# Mutating a minibinder against MoaE

The target is molybdenum cofactor biosynthesis protein MoaE from a Candidatus Bathyarchaeota archaeon.

Target sequence: MGVKRLHIKFSENLDELRSLIDKMKKKTDEIGTILIYVGVVRGRRGDERVLRLEFEADKKEMTRWMNEIVKDVKEKYRVIDIIVQHRSGSASVGENIMYVLVASKRRVEAFKALSEMIDRIKSESPMRRREMTECGLYRA

Starting binder, an 88-residue minibinder: NNDENVDVGSVLEVTIKAKSKEEVIAQLKEFREMVAKDEELSPQVREAFLKGVDEVIEQVEKKPEGKSFPIDDVFASGLIIKIEMTPN

Modelled complex:
């Protein structure tokens, strides 16, 4: 029997970053680097004012997909831990959209892992993203 | 208590490979005990995961003897169970 635990959340709310950092450090004394990516709702789409982003996905599909990409990237770069949290529902301008935290012994593998995590989240996610502006609804 | 904060680290994936229904059920019961004692899970998440494991045990009990079956599904928010039962 093989058991894996991953720190993944797809929810209307994100956890507090300090709590996530502390959770990573609590597990081991081998961490030398934690990189943190914060996605934020921007206020402009070209000349149009952004009002909000909307995120929709099947929760089971998102859970399975996030679990698989975290497993793949963690193994590929041999980092210590990865936490991924993404908003569901609606997020207003200036709100945080997602966190990706990567913990590793050294910074080189952490940067590589974080870069691939962001690329895959943006290109492969089964989530539907929509951007509402004062002029209409766009795919984000 | 903020259940949203405790849910953050609560994706558990269990993989079971076995040659009989009895071995699958035995491993699921072992995993159930691990979940019951898991201090990283909130009480609410732990209860949901235990119910998910019990649902899978019930599904396996209904499978025909001597025939292969897979299970690969999400049974609670954050519980993934993968089973490969293939008789010799």
């Amino acid at each position: 029997m093989g058991v894996k635990r991953l720190h993944i959340k797809f929810s209307e709310n994100l956890d507090e970053l300090r709590s996530l950092i502390d959770k990573m450090k609590k597990k081991t004394d081998e961490i030398g680097t934690i990189l943190i990516y914060v996605g934020v709702v921007r206020g402009r789409r070209g000349d149009e004012r952004v009002l909000r982003l909307e995120f929709e996905a099947d929760k089971k599909e998102m859970t399975r997909w996030m679990n698989e990409i975290v497993k793949d990237v963690k193994e590929k770069y041999r980092v210590i831990d990865i936490i991924v949290q993404h908003r569901s529902g609606s997020a207003s301008v200036g709100e945080n959209i997602m966190y990706v935290l990567v913990a590793s012994k050294r910074r080189v593998e952490a940067f590589k892992a974080l870069s691939e995590m962001i690329d895959r989240i943006k290109s492969e996610s089964p989530m539907r993203r929509r951007e509402m502006t004062e002029c209409g609804l766009y795919r984000a | 208590n903020n259940d949203e904060n405790v849910d953050v680290g609560s994706v558990l994936e269990v993989t079971i490979k076995a040659k009989s229904k009895e071995e699958v059920i035995a491993q699921l019961k072992e995993f159930r005990e691990m979940v019951a004692k898991d201090e990283e899970l909130s009480p609410q998440v732990r209860e949901a995961f235990l119910k998910g494991v019990d649902e899978v045990i019930e599904q396996v009990e209904k499978k025909p003897e001597g025939k292969s079956f897979p299970i690969d599904d999400v049974f609670a928010s954050g519980l993934i169970i993968k089973i490969e039962m293939t008789p010799n």

All structures and binding effects here come from computation, not from measurement.

## The first strand and its surroundings

Design 1. Binder E13, in the first strand, pairs with target K4's backbone, hydrogen-bonds to N67 and forms a salt bridge with K71. Binder Q27, in the first helix, packs and hydrogen-bonds against target M1. How would E13D with Q27S change the interaction?

Prediction: It likely wouldn't change it. D13 keeps those bonds. S27 hardly reaches target M1, but binder I16 now packs there, perhaps compensating. The starting binder remains the working design.

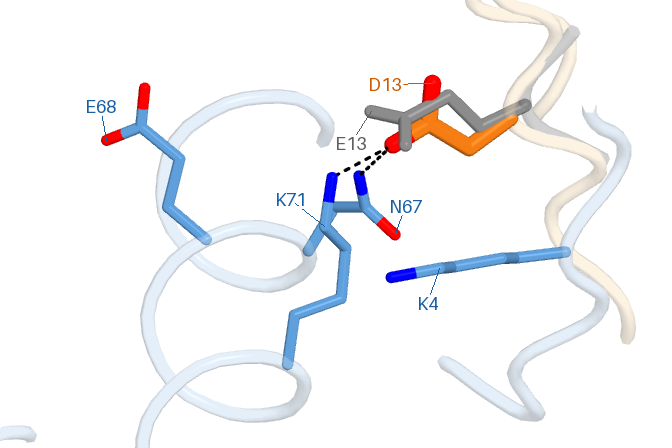
E13D beside target K4, N67, E68 and K71, with the old side chain gray, the new one orange and target residues blue. Each close-up shows one of several predicted models, with close polar atoms joined by dashes; the discussion ignores those that don't recur across predictions.

Design 2. Binder V11 pairs with target L6's backbone and packs against I8 and N67. Binder V74, in the second strand, rests on target K60. Weaker or stronger: the binder with V11Y and V74E?

Prediction: Much weaker, with no reliable placement on the target. Tyrosine may crowd the paired strands, or glutamate may suit a packing site poorly. Neither is kept.

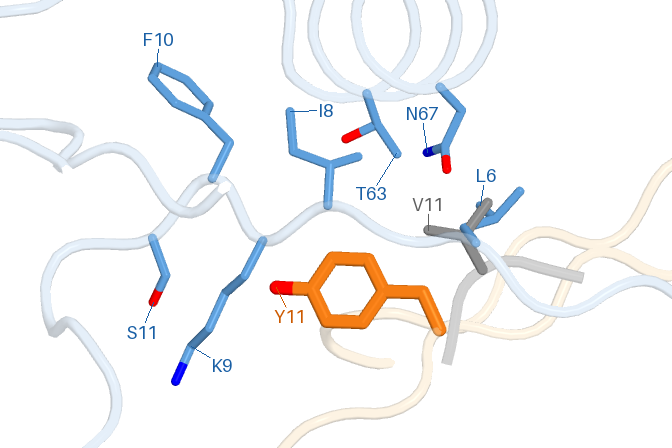
V11Y with target L6, I8, T63 and N67.

Design 3. Binder E30, in the first helix, lies against target M1, and loop residue E40 forms a salt bridge with target R5. Up, down or flat: binding after E30S and E40N?

Prediction: Sharply down, and the binder's position becomes uncertain. Asparagine cannot supply the charge that complements target R5, a plausible cost, though the shorter serine may also matter. Both are dropped.

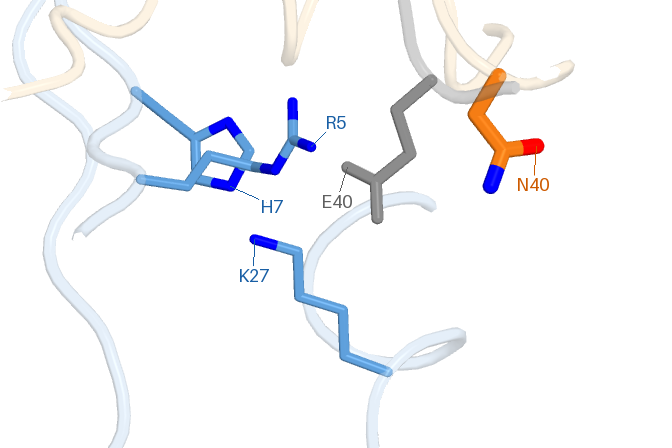
E40N, laid onto the earlier pose, with target R5, H7 and K27.

Design 4. Binder D72, in the second strand, holds target R64 through a salt bridge and a backbone hydrogen bond. Would you expect D72E, together with E30Q beside target M1, to loosen the binder's hold?

Prediction: Yes, it loosens. Q30 still packs on target M1, while E72 finds no lasting partner. The charge is unchanged, so aspartate's shorter reach may be what suits target R64. The working design stands.

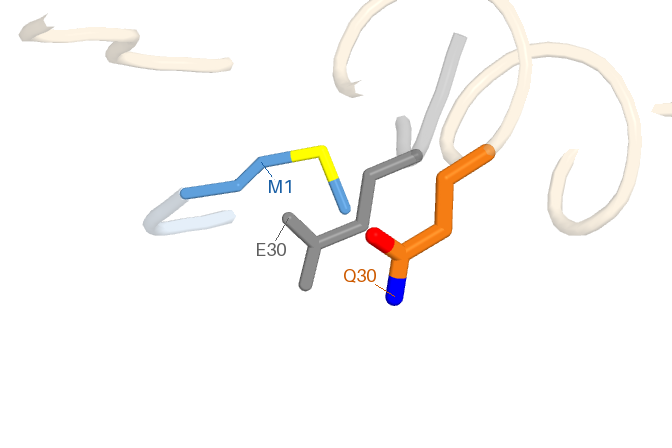
E30Q beside target M1.

Design 5. Binder E13 again starts out bonded to target K4, N67 and K71, and binder Q27 to target M1. Do E13T and Q27W make the association less stable?

Prediction: Yes, far less stable, with no dependable bound structure. Unlike aspartate, threonine cannot form a salt bridge with target K71, and tryptophan may be too bulky beside M1. Neither carries forward.

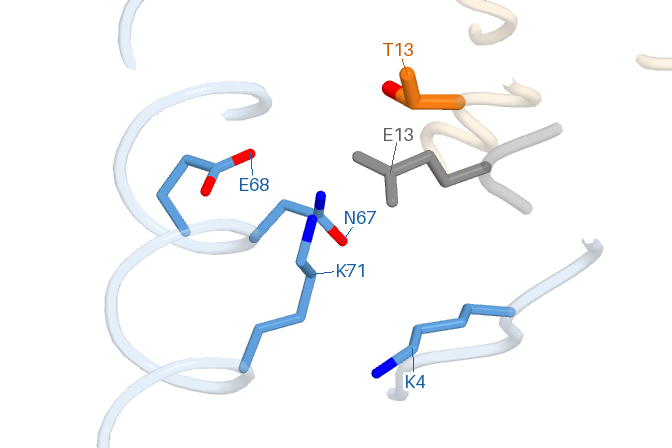
E13T, laid onto the earlier pose, with target K4, N67, E68 and K71.

## The loops and flanking contacts

Design 6. Binder D7, in the N-terminal loop, only grazes target I8, while binder E40 pairs its charge with target R5. How would D7R with E40L change the interaction?

Prediction: It would weaken it greatly. L40 packs on target R5 without the salt bridge, and R7 merely brushes target K9 and S11. Removing two acids near basic target residues probably hurts. Both are discarded.

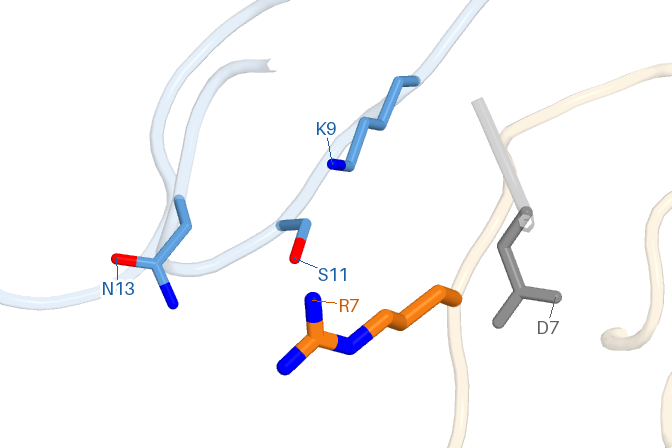
D7R near target K9, S11 and N13, with the old binder laid onto the new pose.

Design 7. Binder loop residue L41 makes slight contact with target R5, and I80, in the third strand, packs on target T63 and N67. Weaker or stronger: the binder with L41G and I80Q?

Prediction: Far weaker, and no pose can be trusted. Glutamine may spoil the packing against the target helix, while glycine may make the loop too flexible. The working design is unchanged.

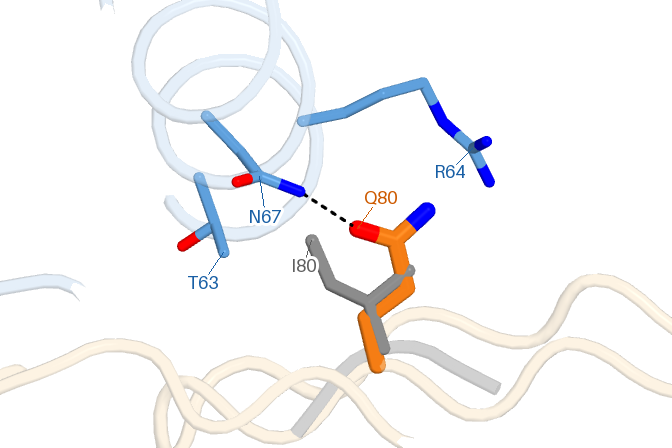
I80Q facing target T63, R64 and N67.

Design 8. Binder L12, in the first strand, packs against target R5, and G78, in the third, scarcely meets target T63. Up, down or flat: binding after L12Q and G78I?

Prediction: Steeply down, with the binding mode unresolved. Glutamine may cover the hydrocarbon stem of target R5 poorly, or isoleucine may not fit where glycine does. Neither is retained.

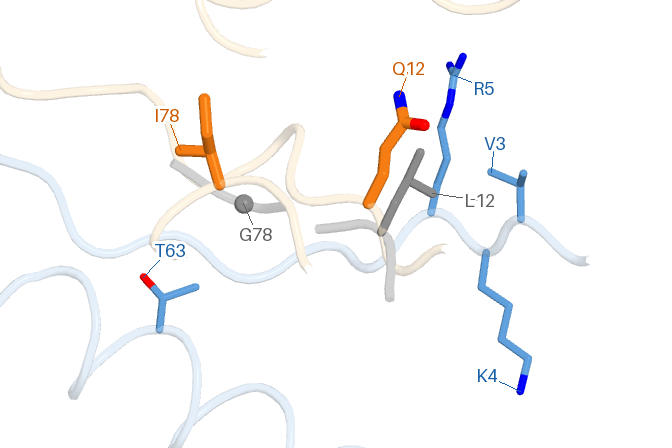
L12Q and G78I with target V3, K4, R5 and T63.

Design 9. Binder F31, in the first helix, covers target M1 and V3, and loop residue D38 forms a salt bridge with target R5. Would you expect F31Q with D38N to loosen the hold?

Prediction: Yes, it loosens greatly, leaving no convincing pose. The pair removes an aromatic ring and a complementary charge, and either loss could be responsible. Both are set aside.

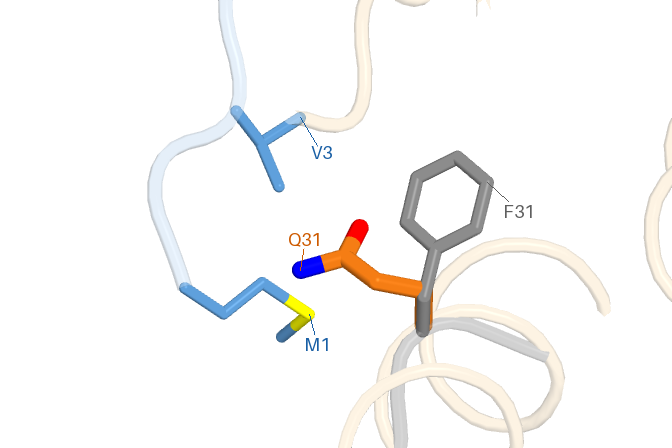
F31Q, laid onto the earlier pose, beside target M1 and V3.

Design 10. Binder L12 rests on target R5, and binder V74 on target K60. Do L12M and V74A make the association less stable?

Prediction: Yes, much less stable. M12 still packs on target R5, but A74 loses steady contact. Alanine may be too small to reach the helix, though methionine could also contribute. The working design stays.

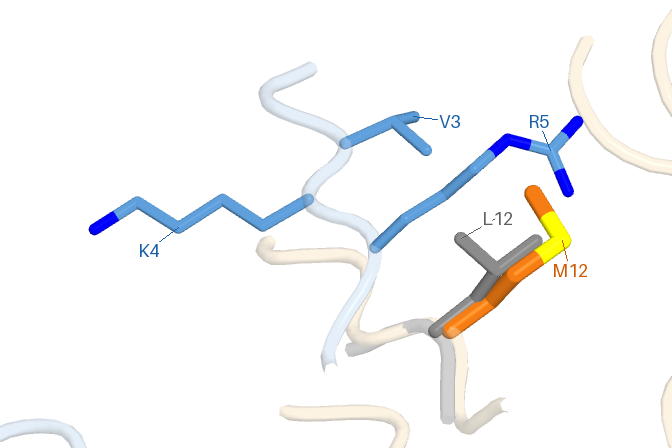
L12M with target V3, K4 and R5.

Design 11. Binder S10, just before the first strand, lightly touches target L6. Binder T15, within that strand, makes a backbone hydrogen bond with target G2. How would S10E with T15P change the interaction?

Prediction: It would weaken it severely, and the modelled complex is unreliable. Proline lacks an amide hydrogen and distorts strands, so it likely disrupts the pairing. The share due to E10 is unknown, and neither is kept.

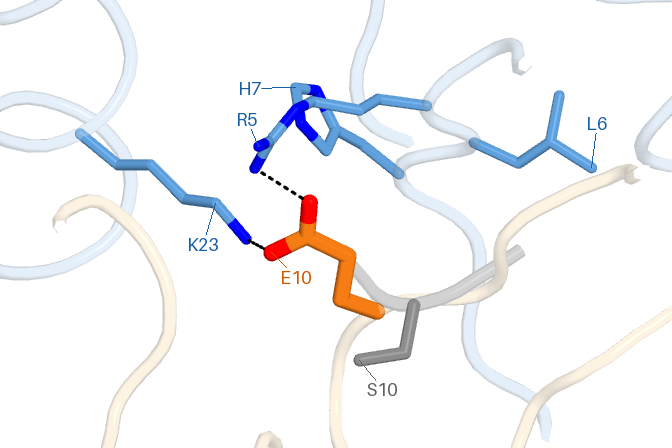
S10E near target R5, L6, H7 and K23.

## The N-terminal loop and other binder sites

Design 12. Binder V8, in the N-terminal loop, skims target I8, K9 and D15. Binder Q59, in the second helix, has no stable target contact. Weaker or stronger: the binder with V8I and Q59K?

Prediction: Much stronger. Binder I8 pairs with target F10's backbone and packs against target I8, F10, K59, M62 and T63. Binder D7 gains a hydrogen bond to target S11 and a salt bridge with target K59. The loop seems to extend the strand pairing. Binder K59 stays off the target, but an indirect role cannot be excluded. This becomes the working design.

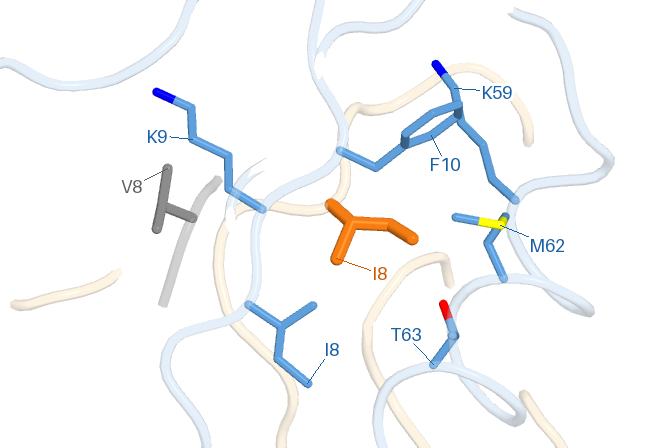
V8I among target I8, F10, K59, M62 and T63, with the old binder laid onto the new pose.

Design 13. Binder D7 now bonds to target S11 and K59, while binder L12 packs on target R5. Up, down or flat: binding after D7E and L12I?

Prediction: Up. E7 keeps target S11 and trades the salt bridge for a hydrogen bond to target E12's backbone, despite their like charges. I12 still packs on target R5. Binder I8 loses some packing, but backbone hydrogen bonds appear from binder E4 and V6 to target K59, and from binder F75 to target T63. The loop may sit better, or isoleucine may stiffen the strand. Both mutations join the working design.

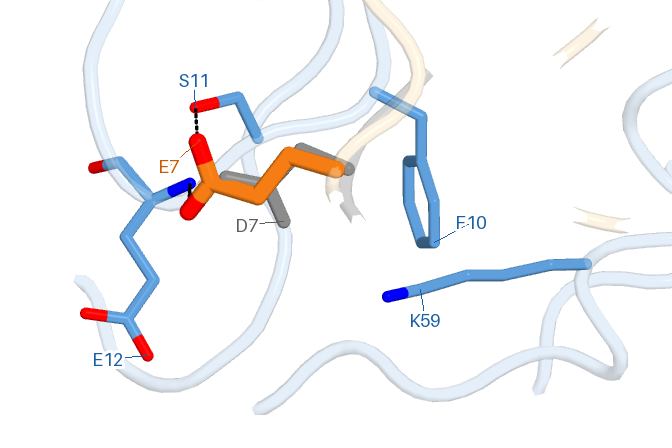
D7E with target F10, S11, E12 and K59.

Design 14. Binder E7 hydrogen-bonds to target S11 and E12, and F75, in the second strand, has a backbone hydrogen bond with target T63. Would you expect E7Q with F75W to loosen the hold?

Prediction: Yes, it loosens a great deal. Q7 keeps the bond to target E12 and exchanges the one to S11 for one to S88. W75 has no steady target contact, and binder A76 leaves target K59. The larger ring may displace this segment, or the lost charge may matter. Neither is adopted.

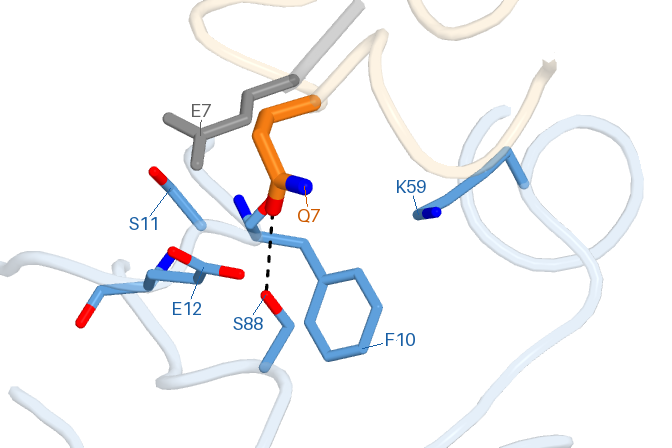
E7Q with target S11, E12, K59 and S88.

Design 15. Binder G9, in the N-terminal loop, sits loosely by target H7, I8 and K9, while binder F31 covers target M1 and V3. Do G9I and F31Q make the association less stable?

Prediction: Yes, less stable. I9 adds little contact. Q31 still touches target M1, but both it and binder V14 lose target V3. As may be true in design 9, thinner hydrophobic cover is a plausible cost. The working design remains.

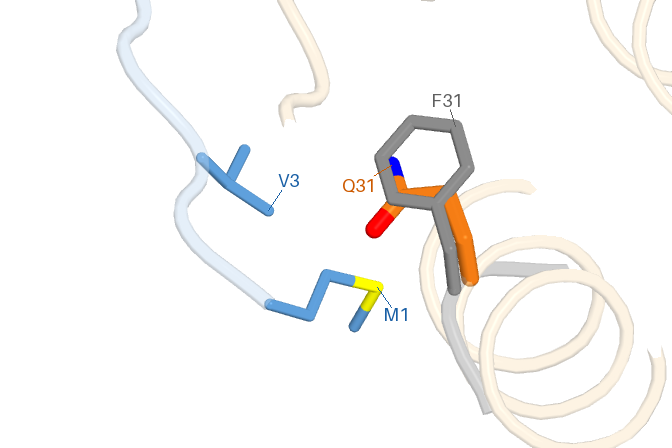
F31Q beside target M1 and V3.

Design 16. Binder E7 bonds to target S11 and E12, and binder I8 pairs with target F10 and packs on target K59. How would E7D with I8A change the interaction?

Prediction: It likely wouldn't change it. A8 gives up those contacts, but D7 keeps target S11 and gains a salt bridge with target K9, which may offset the loss. Isoleucine at binder position 8 is apparently dispensable in this setting. The working design is kept.

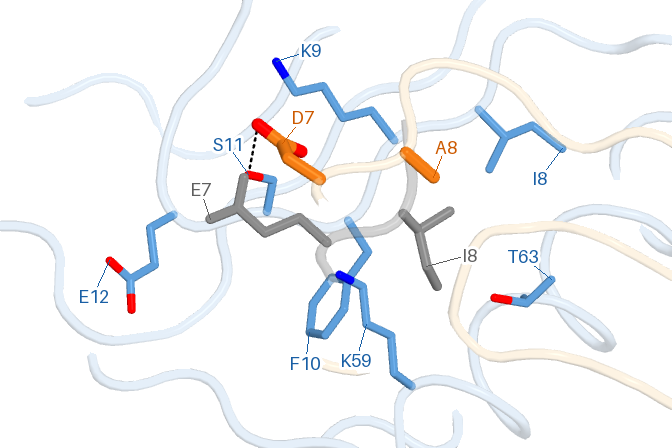
E7D and I8A with target K9, F10, S11, E12 and K59.

## The whole interface

The best binder is design 13, carrying D7E, V8I, L12I and Q59K. Its modelled interface is confident, and it is predicted to bind far better than the start.

Final sequence: NNDENVEIGSVIEVTIKAKSKEEVIAQLKEFREMVAKDEELSPQVREAFLKGVDEVIEKVEKKPEGKSFPIDDVFASGLIIKIEMTPN

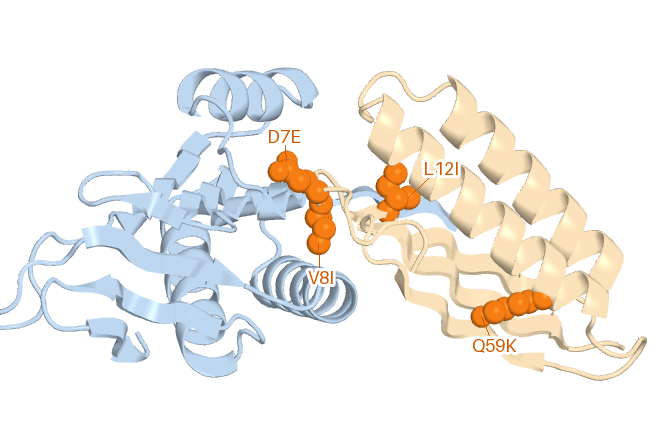
The final complex, target pale blue and binder pale orange, with side chains that differ from the start as orange spheres.

Because mutations come in pairs, each side-chain preference is an inference. The predictions favor unbroken backbone pairing with the target's N-terminal strand through binder V11, E13 and T15, extended by the loop at I8 and S10.

They favor acids at binder 38 and 40 for target R5, at 13 for target K71, and at 7 near target K9 and K59, with aspartate at 72 for target R64. Hydrophobic side chains suit the rest: phenylalanine at binder 31 over target M1 and V3, isoleucine or leucine at 12 against target R5, and V11, V74 and I80 against the target helix.

The predictions disfavor proline in the pairing strand, removal of those acids, bulkier rings at binder 11 or 75, and small or polar replacements for the hydrophobic contacts at 12, 31, 74 and 80.